# Shaping an antibody around a zinc ribbon protein

Our target is a TFIIB-type zinc ribbon-containing protein from Methanomicrobia. The site spans its strands, the loops between them and a neighboring helix, mixing greasy side chains with charged ones.

Target sequence: MEEDFSIEPDEKMIKVCPVCGNSDLYYEAGGYMGMVYHCKNCGYIGSLVVEANEEMIKKIKEDYRSEKDKKNE

Starting antibody Fv: VH: QVQLVQSGAEVKKPGASVKVSCKASGYTFTRLIFNWVRQAPGQGLEWIGWIFALTGRAKYNEKFKGRVTMTRDTSISTAYMELSRLRSDDTAVYYCATEPVSPNNYEQYWGQGTLVTVSS VL: DIQMTQSPSSLSASVGDRVTITCKASQNVFRFLAWFQQKPGKAPKALIYSATNLSSGVPSRFSGSGSGTDFTLTISSLQPEDFATYYCQQSGGQRVTFGQGTKLEIK

Modelled complex:
Amino acid sequence: MEEDFSIEPDEKMIKVCPVCGNSDLYYEAGGYMGMVYHCKNCGYIGSLVVEANEEMIKKIKEDYRSEKDKKNE
Amino acid sequence: QVQLVQSGAEVKKPGASVKVSCKASGYTFTRLIFNWVRQAPGQGLEWIGWIFALTGRAKYNEKFKGRVTMTRDTSISTAYMELSRLRSDDTAVYYCATEPVSPNNYEQYWGQGTLVTVSS
Amino acid sequence: DIQMTQSPSSLSASVGDRVTITCKASQNVFRFLAWFQQKPGKAPKALIYSATNLSSGVPSRFSGSGSGTDFTLTISSLQPEDFATYYCQQSGGQRVTFGQGTKLEIK
């Protein structure tokens, strides 16, 4: 059924910002909307966080750096 | 900036499945969240679910009771929504809409829509 | 789920009028509120994101205000091309929900 389900344990997954890949996130306690995360690095605010391994984190950070460089042109 | 082009209209019989595609350009595909939204004739907008292109993680509206699957193919910058066990009340225009994952811009872009007609 | 209730459901107005459409969320959505315009046979078009930010290419006669649970879309001087259906959308939770829509018709 699923290719990753039966054979591939991903032992090291951490929660990171989907925008910048940084793990310095905090959860807004007592909010009416449930789970809202704040990224201290890039200012992202939203309900989406990515559980990511080293490879995914690297990709997120590369994509972020590429987009940031375009804006600074 | 983001452009979304959807697959063409489909006519299906009850019980069949349909898979709608949404090809994105003008932005880094893996930094897009794809929402799928439908609109039955004369009705409002109904959210079906979203998928994050990088990870393939999806969240679905429970109304669709396991009948929906969202996938993507990063090699061709395309998101997919498949709806199974079609009923006549699934007749609608199906839209993909993207939101970039960005700290300062949450502007949404919409595809042109795909009419799915379910009739006996 | 967060319910989004728009008021009014329909509205008749004349060119040049100031039009106000409201959207009420059943729970705090902070500023994660968007407004869309849809004309018959067309895809929705983004007007406002993050409650108050004008989307690219949208005329300055459109404005959004509010935060939390009460939000307003204002058209300061109605133009003929503004007759359409307007939707609000919240994206502050894990699920997205839309208001039921407001149909704006020519008087």

H: marks heavy-chain residues and L: light-chain residues, numbered sequentially along each chain; target residues have no prefix. Every structure and every shift in binding here comes from computation, not experiment.

## The loops of both chains

Step 1 pairs H:T30Q in CDR-H1 with L:V29L in CDR-L1, and the prediction hardly moves. H:T30 hydrogen-bonds to D63, while L:V29 has no stable contact. The variant's pose is uncertain, and we keep the starting design as the running best.

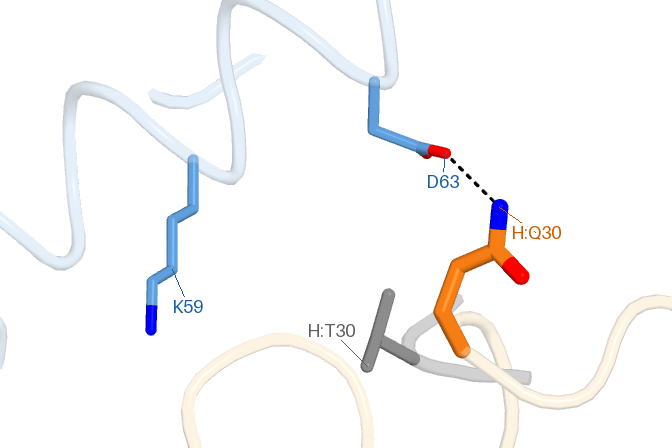
H:T30Q near K59 and D63, with the old side chain gray, the new one orange and target residues blue. These views use one predicted model apiece and draw its polar contacts as dashes; the text counts only contacts that most of the models share.

Step 2, L:N28S in CDR-L1, also scores about level and is set aside. The asparagine has no lasting contact to lose, and the serine cannot be placed reliably.

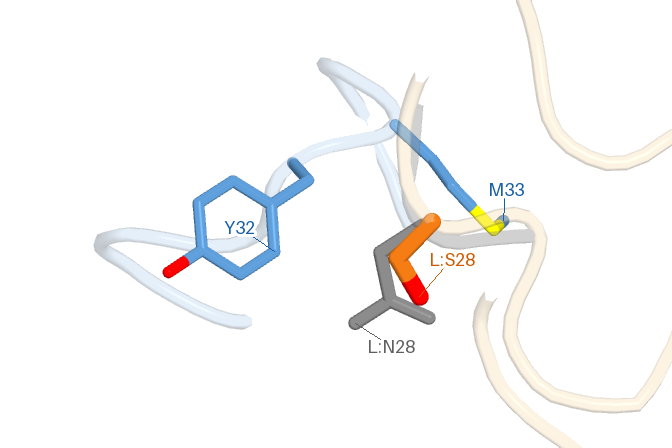
L:N28S, overlaid on the earlier pose, near Y32 and M33.

Step 3 combines H:V101L in CDR-H3 with L:F32W in CDR-L1, and the calculation has no real preference. Leucine still rests on P18 and V19, and tryptophan on I45. The added bulk finds no new partners, so we leave it.

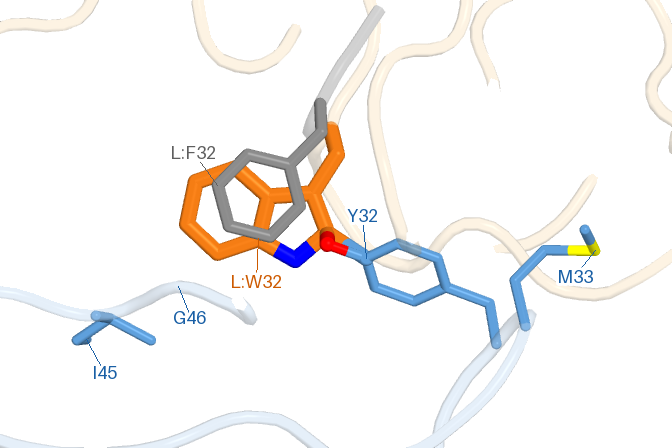
L:F32W beside Y32, M33, I45 and G46.

In step 4, H:R31N in CDR-H1 with L:G92N in CDR-L3 comes out behind in the prediction. The arginine bonds to the V19 backbone and lies against V19, D63 and Y64; the glycine grazes V36 and S47. Losing arginine's reach or crowding the glycine's spot could hurt, but the new pose is too uncertain to say.

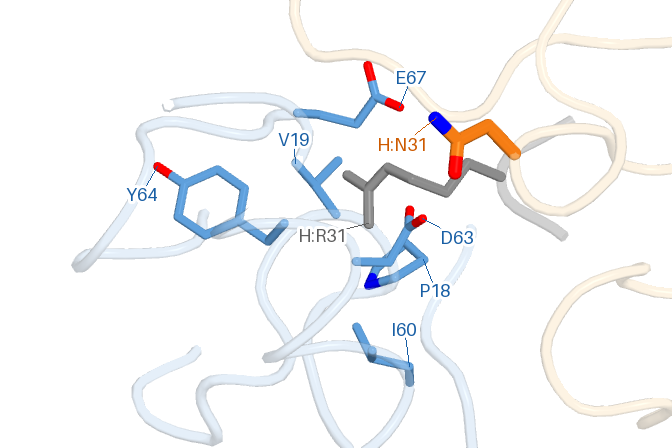
H:R31N among P18, V19, I60, D63, Y64 and E67.

Step 5, H:I33S in CDR-H1 plus L:G93Q in CDR-L3, is predicted to bind more weakly. H:I33 covers L48, and the L:G93 backbone bonds to S47. Serine is a poor cover for leucine, though without a dependable pose that explanation is a guess.

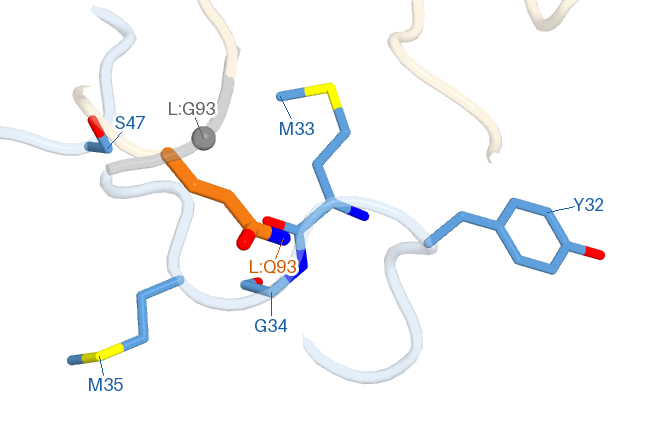
L:G93Q, overlaid on the earlier pose, near M33, M35 and S47.

## The heavy chain, the ribbon and the helix

Step 6 makes H:F52Y in CDR-H2 and H:P103L in CDR-H3, and is favored by the calculation. Tyrosine keeps the ring against V50. Leucine retains proline's contacts with V19 and C42 and extends to Y44, plausibly burying more nonpolar surface. Elsewhere, H:R31 gains a salt bridge to E67, while H:T28 lets go of E67, H:W50 of L48 and L:F30 of E28. We cannot divide the credit, and both mutations enter the running best.

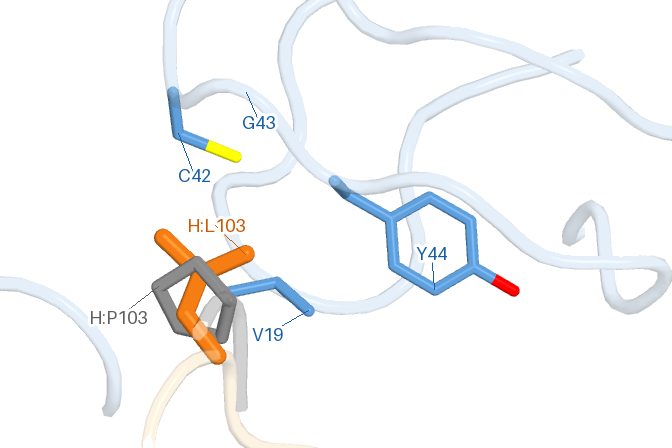
H:P103L beside V19, C42, G43 and Y44.

Step 7, H:Y27R in CDR-H1 with H:S102N in CDR-H3, falls far behind in the prediction. The original residues only brush E67 and V19, respectively, and no trustworthy pose emerges. Such light contacts do not explain the drop.

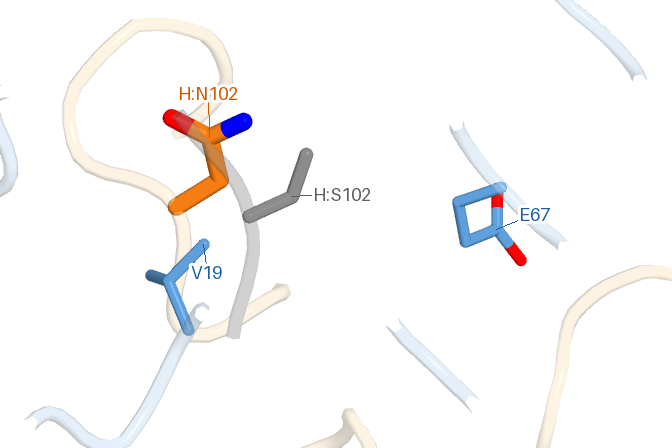
H:S102N near V19 and E67.

With H:L103Y and L:F32D, step 8 is expected to be a much weaker binder. The CDR-H3 leucine sits on V19, C42 and Y44, and the CDR-L1 phenylalanine on G46. The pose is unresolved, but tyrosine may fit badly, or aspartate may be costly to bury.

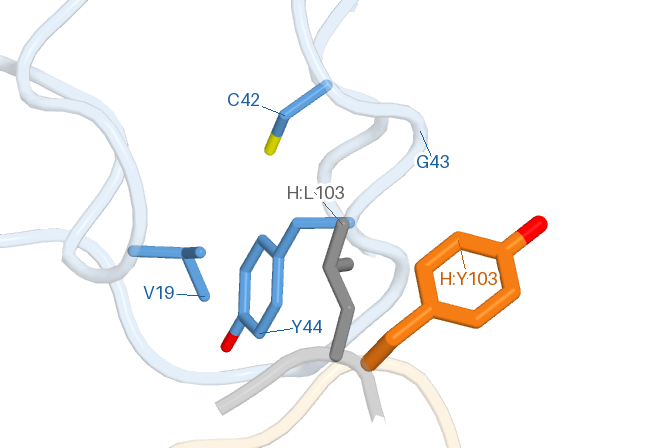
H:L103Y beside V19, C42, G43 and Y44.

Step 9, H:T55I alone in CDR-H2, is predicted to bind far more tightly. Threonine touches only M56; isoleucine nestles among F5, V50, M56, K59 and I60. Both side chains branch near the backbone, but isoleucine drops the hydroxyl and reaches farther, which likely suits this oily patch. Nearby, H:Y52 bonds to the P18 backbone, H:W50 regains L48, and H:R31 trades its V19 contacts and D63 packing for a salt bridge with D63. This becomes the running best.

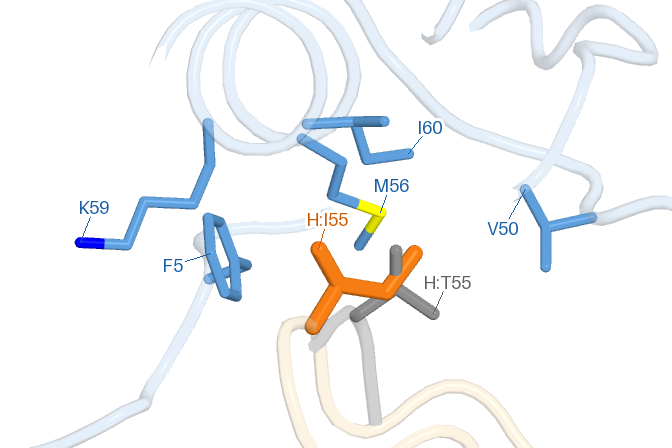
H:T55I, with the old binder overlaid on the new pose, among F5, V50, M56, K59 and I60.

## The light chain and the M33 loop

Step 10, L:F32Y in CDR-L1, is strongly disfavored by the calculation. Phenylalanine now lies across V36, I45 and G46, but tyrosine keeps only V36. L:I2 also loses M33, and L:Q27 its bonds to the Y32 and M33 backbone. Since tryptophan was tolerated in an earlier background, the hydroxyl seems a likelier cause than size alone.

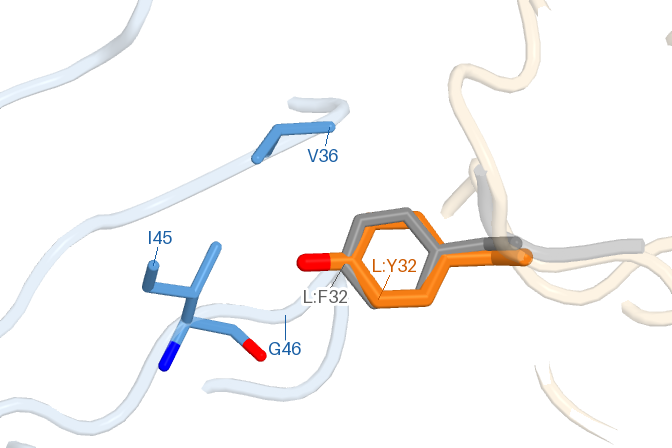
L:F32Y beside V36, I45 and G46.

Step 11, L:G93R in CDR-L3, is inferior by the score. Glycine's backbone bond to S47 gives way to arginine lying on M33 and M35. Despite new contacts at S47 and V49, backbone pairing breaks between L:N28 and G30 and between L:G92 and M35, and L:F32 leaves I45. Together with step 5, this suggests that the loop fits best with glycine here.

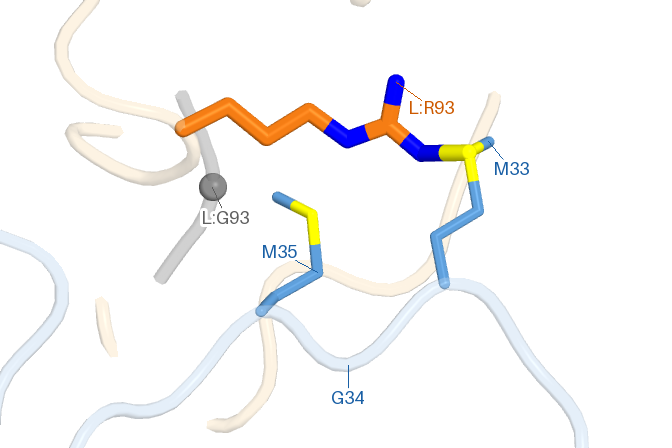
L:G93R near M33, G34 and M35.

Step 12 brings H:Y106H in CDR-H3 and L:Q27S in CDR-L1, and comes out ahead in the prediction. The tyrosine skims Y44 and I45, whereas histidine has no steady partner. Serine keeps glutamine's packing and backbone bond at M33 but gives up Y32, and H:W50 picks up V50. These contacts do not clearly explain the gain. Both mutations join the running best.

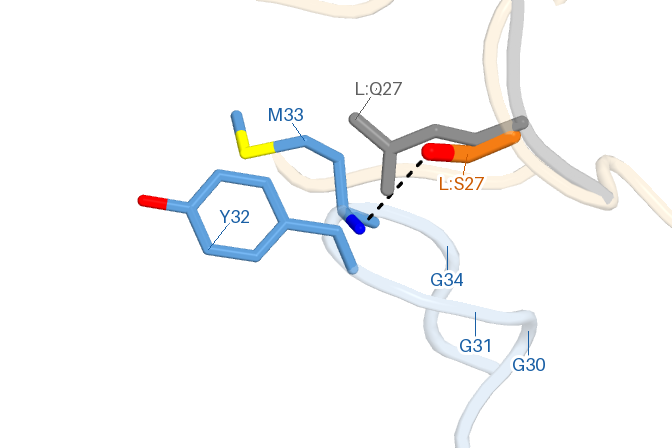
L:Q27S beside G30, G31, Y32, M33 and G34.

Step 13 restores glutamine with L:S27Q, adds H:T30N in CDR-H1, and is expected to be a weaker binder. Glutamine bonds to the backbone of Y32, M33 and G34, neither residue at H:30 holds the target, and H:Y52 loses I60. More hydrogen bonds need not mean a better design, although either mutation could be responsible.

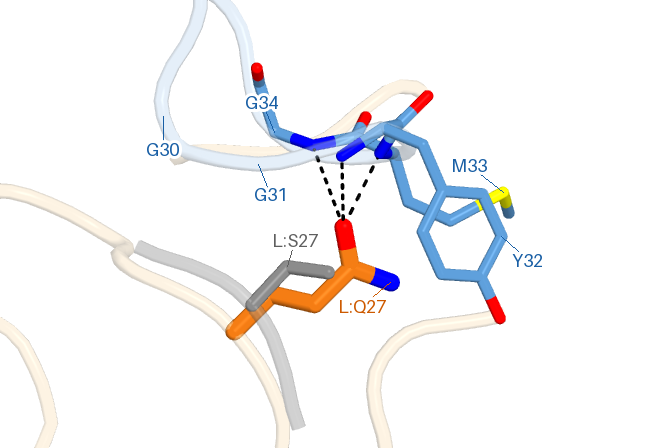
L:S27Q beside G30, G31, Y32, M33 and G34.

## CDR-H2 and its light-chain counterparts

Step 14, H:L54I in CDR-H2 with L:F32V in CDR-L1, is markedly inferior by the score. Isoleucine keeps leucine's contacts with K59, I60 and D63, but valine merely grazes V36 and S47, leaving I45 and G46. Hydrogen bonds to D63 and V19 appear, while the E67 salt bridge and some packing on V50 and I60 disappear. The missing ring is the likelier cause, though it is not isolated.

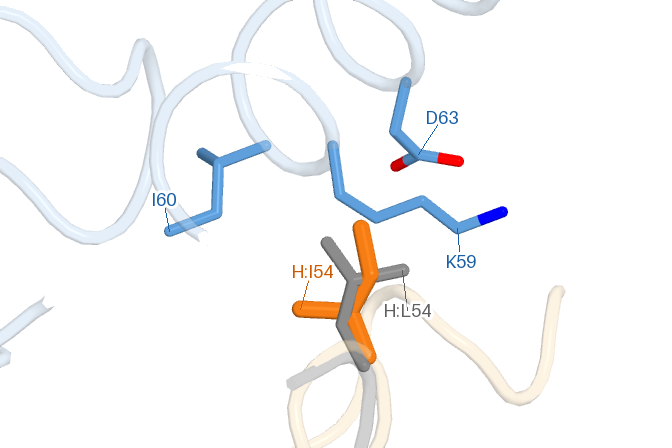
H:L54I against K59, I60 and D63.

In step 15, H:R57N in CDR-H2 and L:Q94I in CDR-L3 are disfavored by the calculation. Arginine bonds to the E51 backbone and leans on M56; the shorter asparagine only skims V49 and V50. Isoleucine leaves glutamine's partner M35 for packing and backbone pairing with M33. The E67 salt bridge and some packing on V50 and I60 again vanish, so lost reach may be only part of the story.

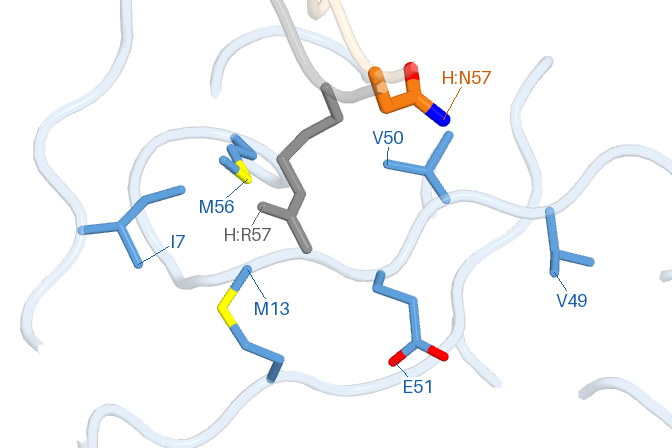
H:R57N near V49, V50, E51 and M56.

## The whole interface

The overall best is the step 12 design, carrying H:F52Y, H:T55I, H:P103L, H:Y106H and L:Q27S. Its modelled interface is confident, and it is predicted to bind far more tightly than the start.

Final sequences: VH: QVQLVQSGAEVKKPGASVKVSCKASGYTFTRLIFNWVRQAPGQGLEWIGWIYALIGRAKYNEKFKGRVTMTRDTSISTAYMELSRLRSDDTAVYYCATEPVSLNNHEQYWGQGTLVTVSS VL: DIQMTQSPSSLSASVGDRVTITCKASSNVFRFLAWFQQKPGKAPKALIYSATNLSSGVPSRFSGSGSGTDFTLTISSLQPEDFATYYCQQSGGQRVTFGQGTKLEIK

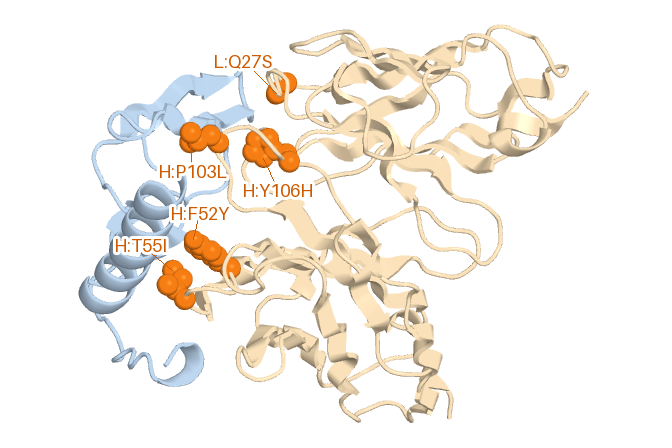
The final complex, target pale blue and binder pale orange, with changed side chains as orange spheres.

So what does this target want? Most clearly, the predictions favor isoleucine at H:55, filling the patch around F5, V50, M56 and I60. With less direct evidence, they favor tyrosine at H:52 and nonpolar cover from H:33 and H:W50 on L48 and from H:101 and H:L103 around V19. Arginines appear to suit H:31, facing D63 and E67, and H:57, reaching the E51 backbone.

On the light chain, they favor phenylalanine at L:32, glycines at L:92 and L:93 for close backbone contact, and tentatively serine at L:27. Avoid tyrosine, and probably small or charged residues, at L:32, along with bulk at L:93 and shortened arginines on the heavy chain.